# Reading a minibinder's interface with UDP-N-acetyl-D-glucosamine 6-dehydrogenase

The surface this binder covers is mostly helical, a strip of nonpolar side chains bordered by polar and charged ones. It belongs to UDP-N-acetyl-D-glucosamine 6-dehydrogenase from Pseudomonadota.

Target sequence: MGGHCIGVDPYYLTHKAQSIGYHPEIILAGRRLNDSMGGYVVSQLVKAMTKRRIHVQGARVLVMGLAFKENCPDLRNTRIVDIVRELGDYNVDVDVYDPWVEPEEAQHEYGLTPVAKPEEGKYDAVILAVAHNQFKAMGAEGIRKLGKADHILYDLKYVLSPAESDLRL

Starting minibinder, 67 residues: SMEEEIAKLDKEAVRLIEKLIRKPPALNEEMFESIMEKIEMLMKAKSEEEQIKVLKELIEVAEKYLQ

Modelled complex:
């Protein structure tokens, strides 16, 4: 049983569900680590908001990007939805903007309706979640126009240089 | 035996990953990707010898980010 895929058995690879018992604890730990990432990102944002006296409940946050990777419309297995859900647990009003993503597909896959165009001056925080060329082309100045006078710019994907954001991952 | 070594390394890897979860400031995208890559390699390992090698690598990665 667990830990004993001794010898090369092609059938073992095909029946992975039965053989998950082989390394079950390490797979589960990996899943928990994966799931903790959204919580970590949001906790760091909330901490920064608190330090700046930006009220968290009812705050408006823009998540820039929803696609699985940059410059691609693929929504499958995106972890950005975990960030959106975690923000919701803090009673934050979240808008998502991704120029590669069709709103109908996002609604079908995740129950999210991305905005077609984010409003200037609206957001208490802006999270750069995917490194789309459109966001790089906006630059820090363009992106910060979406924020209120006092806002946090959080760069998860190193779209900007270190000095251009308030937080990085 | 290799079975016993695999069991010990598996247990140590789990312990270290659980520590990473409890220490969020050490978490970053590079760390996360490195850990998940090694778990994926472990699931694809075709021999006990390969499993031991990958488990040792996973432990080294986890220890690097726990410092």
């Amino acid at each position: 049983m667990g830990g004993h895929c001794i010898g090369v058995d092609p059938y073992y690879l095909t029946h992975k569900a039965q053989s998950i018992g082989y390394h079950p604890e390490i797979i589960l730990a990996g899943r928990r680590l994966n799931d903790s990432m959204g919580g970590y990102v949001v906790s760091q944002l909330v901490k920064a908001m608190t330090k700046r006296r930006i009220h968290v409940q009812g705050a408006r946050v823009l998540v820039m990007g929803l696609a699985f990777k940059e410059n691609c419309p693929d929504l499958r297995n995106t972890r950005i939805v975990d960030i959106v859900r975690e923000l919701g647990d803090y009673n934050v009003d979240v808008d998502v903007y991704d120029p590669w993503v069709e709103p109908e597909e996002a609604q079908h896959e995740y129950g999210l309706t991305p905005v077609a165009k984010p409003e200037e001056g609206k957001y208490d925080a802006v999270i750069l979640a995917v490194a789309h060329n459109q966001f790089k082309a906006m630059g820090a100045e363009g992106i910060r126009k979406l924020g209120k006078a006092d806002h946090i710019l959080y760069d998860l994907k190193y779209v900007l240089s270190p000095a251009e954001s308030d937080l990085r991952l | 035996s290799m079975e016993e070594e695999i069991a010990k390394l598996d247990k140590e890897a789990v312990r270290l990953i659980e520590k990473l979860i409890r220490k969020p400031p050490a978490l970053n995208e590079e760390m996360f990707e490195s850990i998940m890559e090694k778990i994926e390699m472990l699931m694809k390992a075709k021999s006990e010898e390969e499993q031991i090698k990958v488990l040792k690598e996973l432990i080294e990665v986890a220890e690097k980010y726990l410092q």

All structures here are predicted, and the binding outcomes are computed from them rather than measured.

The binder's first two helices lie against target Ile26, Ala29 and Leu33. The loop between them reaches target Tyr40, and the third helix meets target His23. Each step makes replacements in the baseline, the best binder so far.

## Around target Leu33 and Arg32

Step 1. What would you expect I21V, F32H and E48M to do to binding, if anything?

Result: They are predicted to weaken it. In the baseline, binder Ile21 and Phe32 both rest on target Leu33, while binder Glu48 has no lasting contact. The variant cannot be placed reliably, but a shorter valine and a more polar histidine may cover that leucine less well.

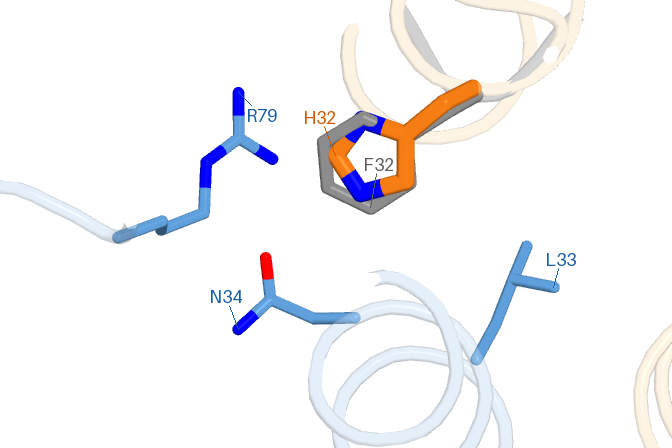
F32H overlaid on the baseline pose near target Leu33, Asn34 and Arg79, with the old side chain gray, the new one orange and the target blue. Throughout, dashed lines are the polar contacts of just the one model drawn; the description keeps to bonds found in a majority of the models.

Step 2. Would P25V, F32L and L58M tighten or loosen the grip?

Result: Neither, in the prediction. Binder Leu32 keeps the contacts with target Leu33 and Asn34 and adds Met37, while binder Met58 still meets target Ile26. Binder position 25 gives up only a glancing touch. Other nonpolar side chains apparently can serve at 32 and 58, but the baseline stays.

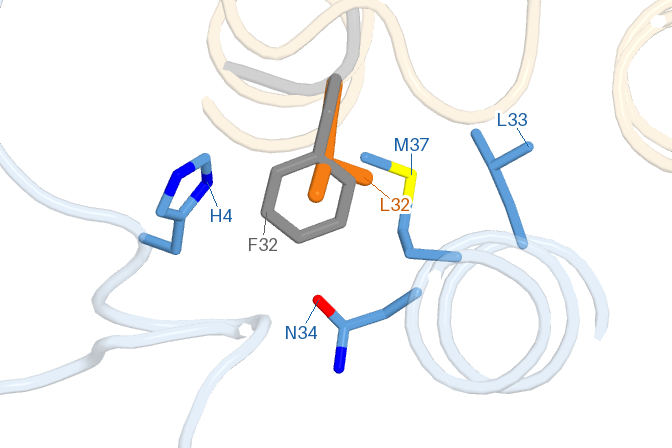
F32L beside target Leu33, Asn34 and Met37.

Step 3. Can you say what D10T, E18F and I21L do to the interaction?

Result: They loosen the modelled interaction. Phenylalanine cannot reproduce the salt bridge from binder Glu18 to target Arg32. That is one plausible cost, though the other replacements alter residues touching target His23 and Leu33, and no dependable pose emerges.

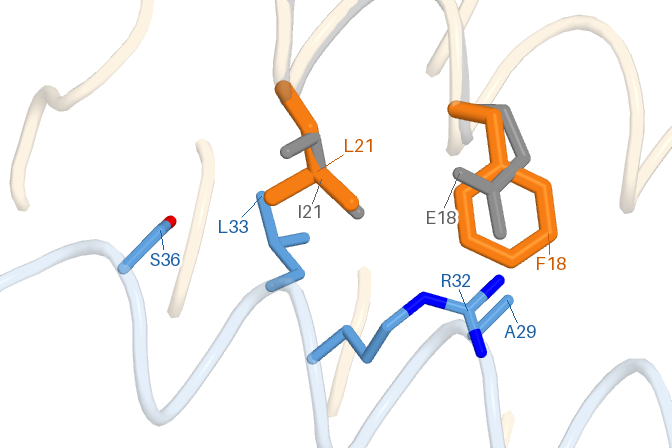
I21L and E18F overlaid on the baseline pose near target Ala29, Arg32 and Leu33.

## The target's Ile26 patch and the interface margins

Step 4. What do E3D, L55K and L58E do to affinity?

Result: They lower predicted affinity sharply. Binder Leu58 lies against target Ile26, which binder Leu55 grazes; binder Glu3 has no steady partner. The new arrangement is uncertain, but exchanging both leucines for charged residues could disturb this nonpolar patch or the binder's own core.

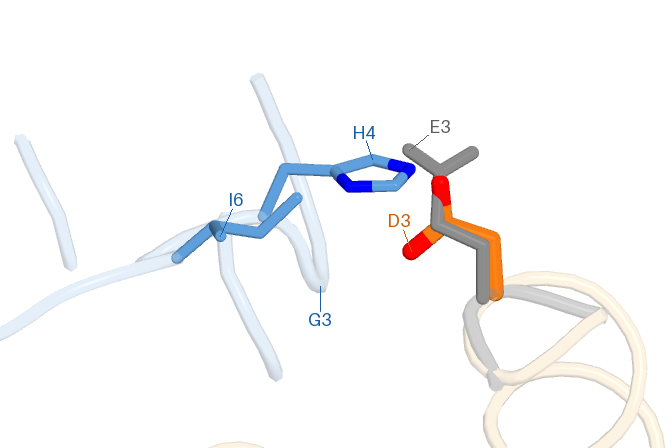
E3D overlaid on the baseline pose, with target Gly3, His4 and Ile6.

Step 5. Consider D10R, E18Q and L27Y. Do they raise, lower or preserve binding?

Result: They lower predicted binding. Binder Asp10 donates its place beside target His23 to a long, positive side chain, and binder position 18 again loses the charge that pairs with target Arg32. Tyrosine also adds bulk to the binder's loop. Without a trustworthy pose, each remains a suspect.

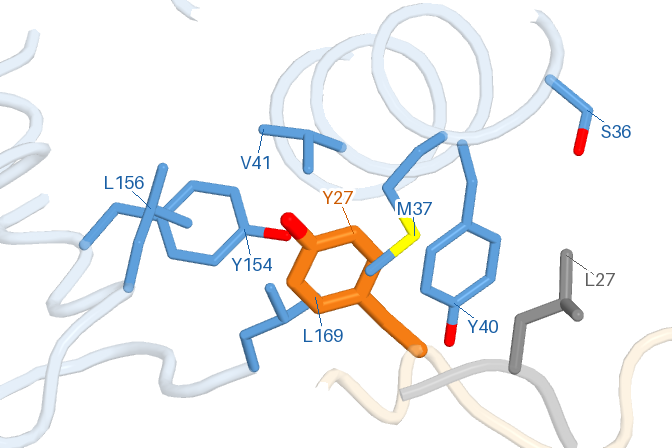
L27Y overlaid on the baseline pose near target Ser36, Met37 and Tyr40.

Step 6. What would you expect from E48M alone?

Result: Probably nothing, as computed binding is about level. Neither side chain holds on to the target, although binder Glu29 gains a salt bridge to target Arg79. The replacement is not kept, and it suggests that the loss in step 1 comes from I21V, F32H or both.

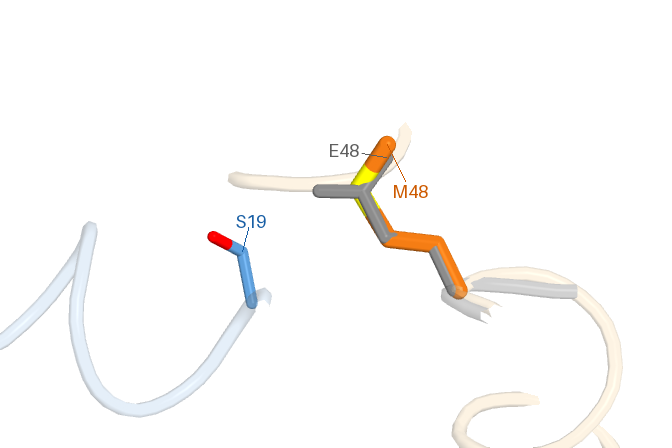
E48M with target Ser19.

Step 7. Would D10E, P25E and L27H tighten or loosen the grip?

Result: Likely neither, by the prediction. The binder shifts, with its Glu10 touching target His23 without the former hydrogen bond and its His27 settling against target Tyr40. Binder Glu25 finds no partner. Gains and losses may cancel, and the starting design remains the baseline.

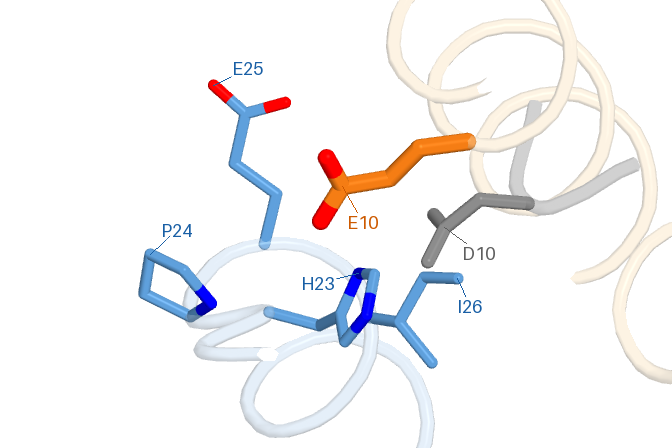
D10E beside target His23, Glu25 and Ile26.

## The binder's loop and the start of its second helix

Step 8. What do E18D, L27K and E30R do to the interaction?

Result: They tighten the predicted interaction greatly, and all three enter the baseline. Binder Asp18 keeps the salt bridge to target Arg32, while binder Lys27 has no steady contact. Unlike the glutamate before it, binder Arg30 engages the target, lying against Tyr158 and making hydrogen bonds involving backbone atoms with Tyr158 and Leu169.

The pose also shifts, bringing binder Asn28 and Phe32 onto target Tyr40 and parting binder Glu29 from target Lys157. The wider footprint may explain the gain, but no single replacement can be credited.

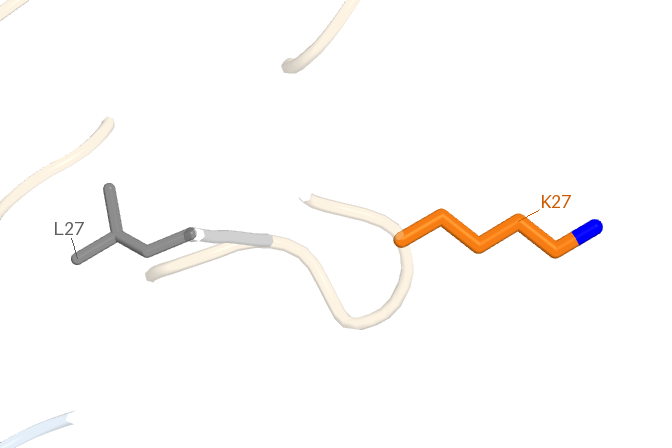
L27K, with no target residue near enough to draw.

Step 9. Can you tell what E29Q, M31Q and L55F do to affinity?

Result: They lower computed affinity. Binder Glu29 now pairs with target Arg168, and neutral glutamine forfeits that salt bridge. As the pose moves, the backbone bond from binder Arg30 to target Leu169 also goes. Binder Phe55 meets target Ile26, apparently without making up the difference.

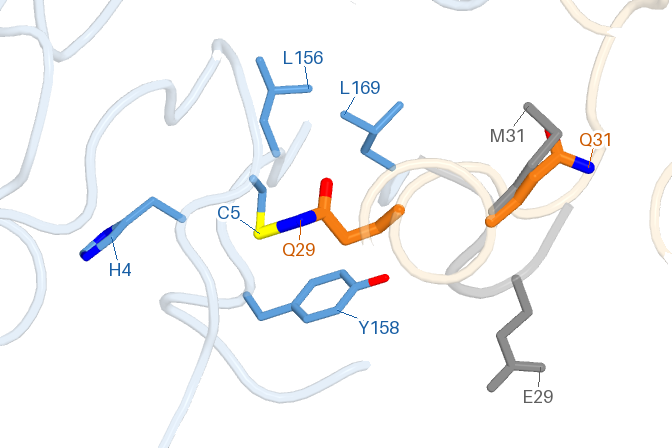
E29Q and M31Q with target His4, Tyr158 and Leu169.

Step 10. Consider A7K, K8R and R30K. Is binding raised, lowered or preserved?

Result: Predicted binding falls steeply. Binder Lys30 retains none of arginine's contacts with target Tyr158 and Leu169, and binder Phe32 leaves target Tyr40 and Leu169. Positive charge alone seems insufficient at 30. Binder positions 7 and 8 have no steady contact before or after, though they could act indirectly.

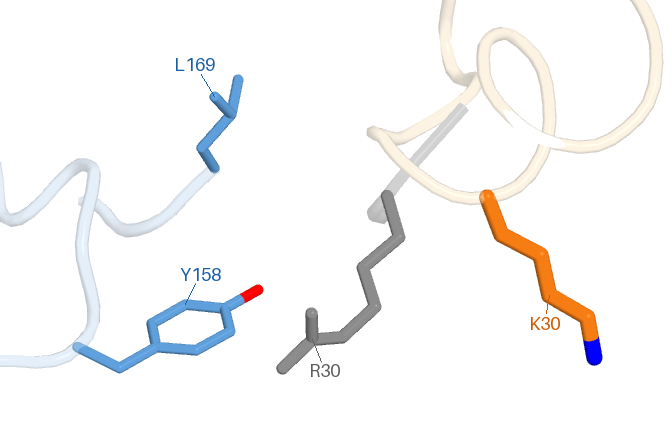
R30K beside target Tyr158 and Leu169.

## The face of the binder's first helix

Step 11. What, if anything, would you expect D10Y to do to binding?

Result: Little is predicted to change. The tyrosine leans on target His23 and Ile26, giving up aspartate's hydrogen bond to the histidine. As in step 7, that bond looks dispensable. The baseline keeps Asp10.

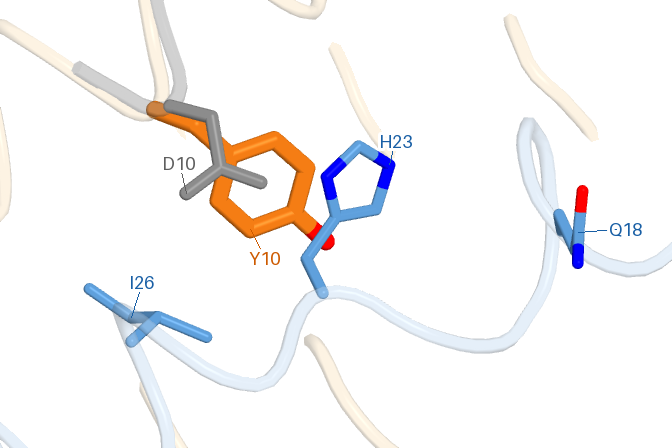
D10Y near target Gln18, His23 and Ile26.

Step 12. Would D10W, A13W and F32S tighten or loosen the grip?

Result: They loosen the modelled grip severely. Serine is too small and polar to mimic binder Phe32 against target Leu33, Met37, Tyr40 and Leu169. Tryptophan may also crowd the spot where binder Ala13 meets target Ile26. Both explanations are inferences, since the variant has no convincing placement.

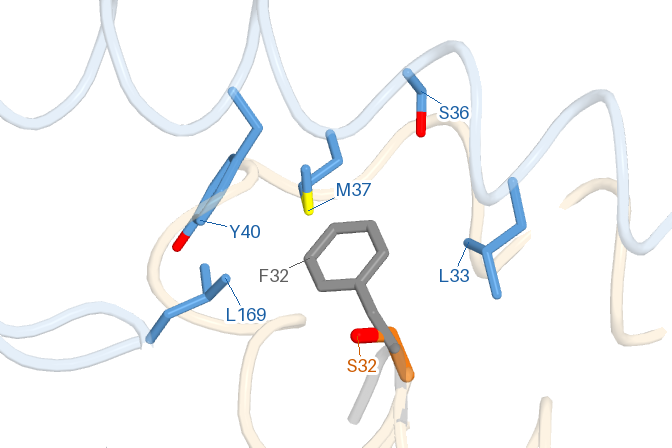
F32S overlaid on the baseline pose among target Leu33, Met37, Tyr40 and Leu169.

Step 13. How do D10N, I17S and D18E affect the interaction?

Result: The predicted interaction is much looser. The new contacts are unresolved, but binder position 10 has tolerated change, and binder Glu18 reaches target Arg32 in the starting design. Suspicion therefore leans toward I17S, which removes a nonpolar side chain lying over target Ala29.

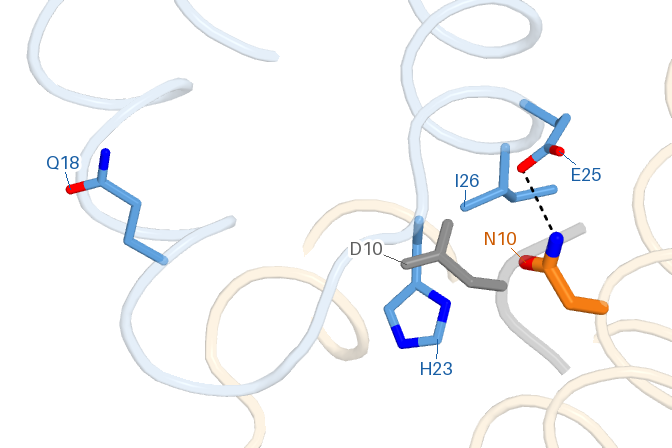
D10N near target His23, Glu25 and Ile26.

Step 14. What does V14K do to affinity?

Result: It lowers predicted affinity greatly. Binder Val14 fits against target Glu25, Ile26 and Ala29. Lysine keeps only the Glu25 contact and brings positive charge near target Arg32. Lost nonpolar packing and repulsion probably both contribute.

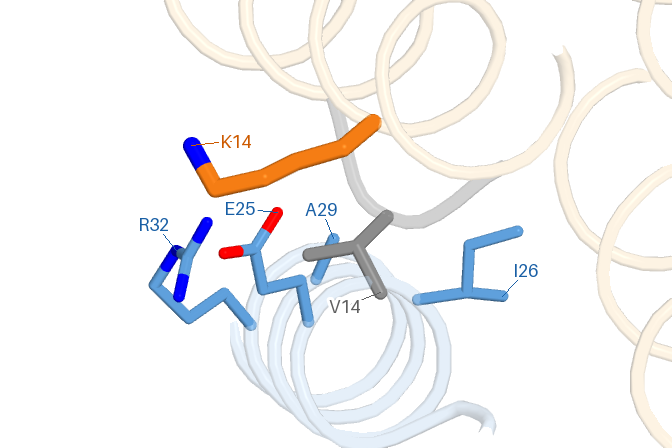
V14K among target Glu25, Ile26, Ala29 and Arg32.

## Along the target from His23 to Tyr40

Step 15. Consider I21M, E33M and Q51H. Do they raise, lower or preserve binding?

Result: They lower computed binding by a wide margin. In the baseline, binder Ile21 rests on target Arg32 and Leu33, binder Gln51 hydrogen-bonds to target His23, and binder Glu33 has no stable contact. With the variant's position uncertain, the contacts do not reveal the cause.

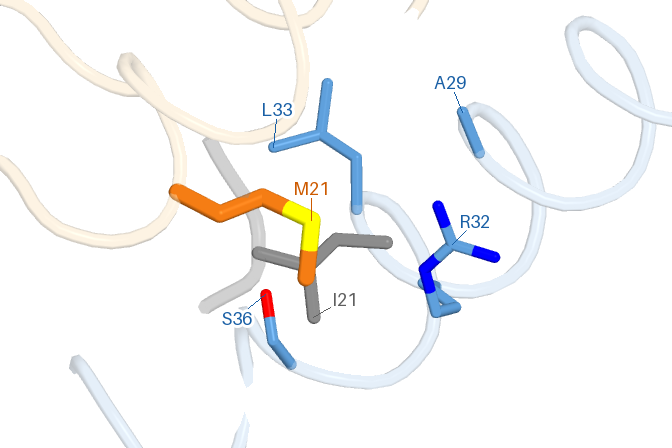
I21M near target Ala29, Arg32, Leu33 and Ser36.

Step 16. What would you expect P25E alone to do to binding?

Result: It is predicted to strengthen it, and joins the baseline. Proline brushes target Tyr40, whereas glutamate makes no lasting contact. The binder shifts, however: its Lys27 settles on target Ser36, Met37 and Tyr40, while its Pro24 and Asn28 lose contacts with Tyr40.

Removing proline may let the loop rearrange. Any benefit seems to depend on the surrounding sequence, since steps 2 and 7 also replace this proline without a gain.

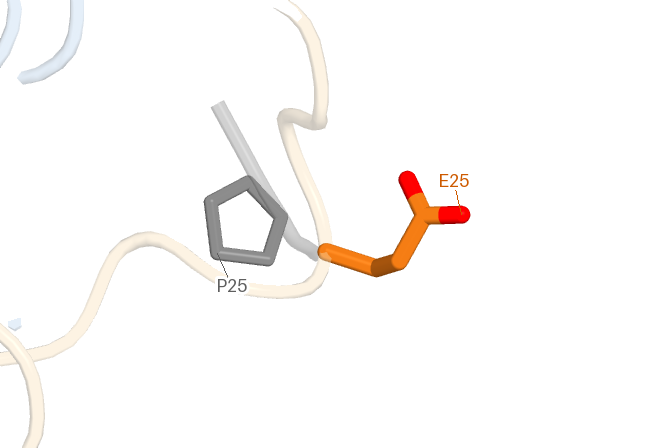
P25E, with no target residue close enough to show.

## What this target wants from a binder

The best design carries E18D, P25E, L27K and E30R, and is predicted to bind far better than the start.

Final sequence: SMEEEIAKLDKEAVRLIDKLIRKPEAKNERMFESIMEKIEMLMKAKSEEEQIKVLKELIEVAEKYLQ

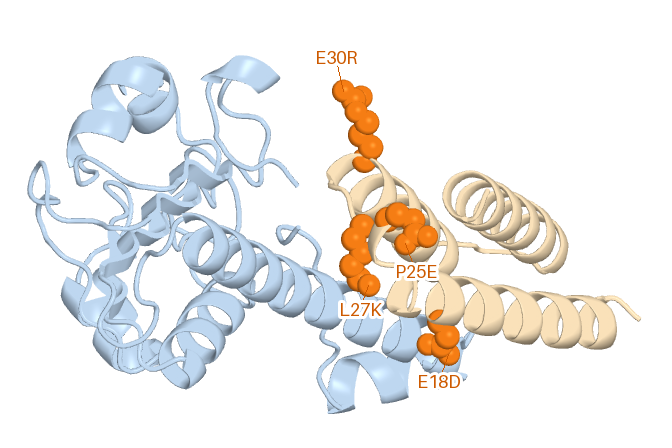
The final complex, with the target pale blue, the binder pale orange and the side chains that differ from the start as orange spheres.

The predictions favor a nonpolar face over target Ile26, Ala29 and Leu33, built around binder Val14, Ile17, Ile21 and Phe32 and supported by Ile35, Leu42 and Leu58. At its edge, they favor an acid at binder position 18 facing target Arg32. Binder position 10 is more permissive, accepting aspartate, glutamate or tyrosine.

Around the binder's loop, they favor Glu25, Lys27 and Arg30 together. Arg30 has no steady contact in the final pose, where binder Glu29 takes over target Tyr158 and Leu169 and, with binder Glu33, forms salt bridges to target Lys157. This region is best judged as a unit.

The clearest thing to avoid is lysine at binder position 14. With less certainty, because these replacements come in groups, the predictions also disfavor polar residues at 17 and 32, bulk at 13, charges at 55 and 58, and loss of the acid at 18 or 29.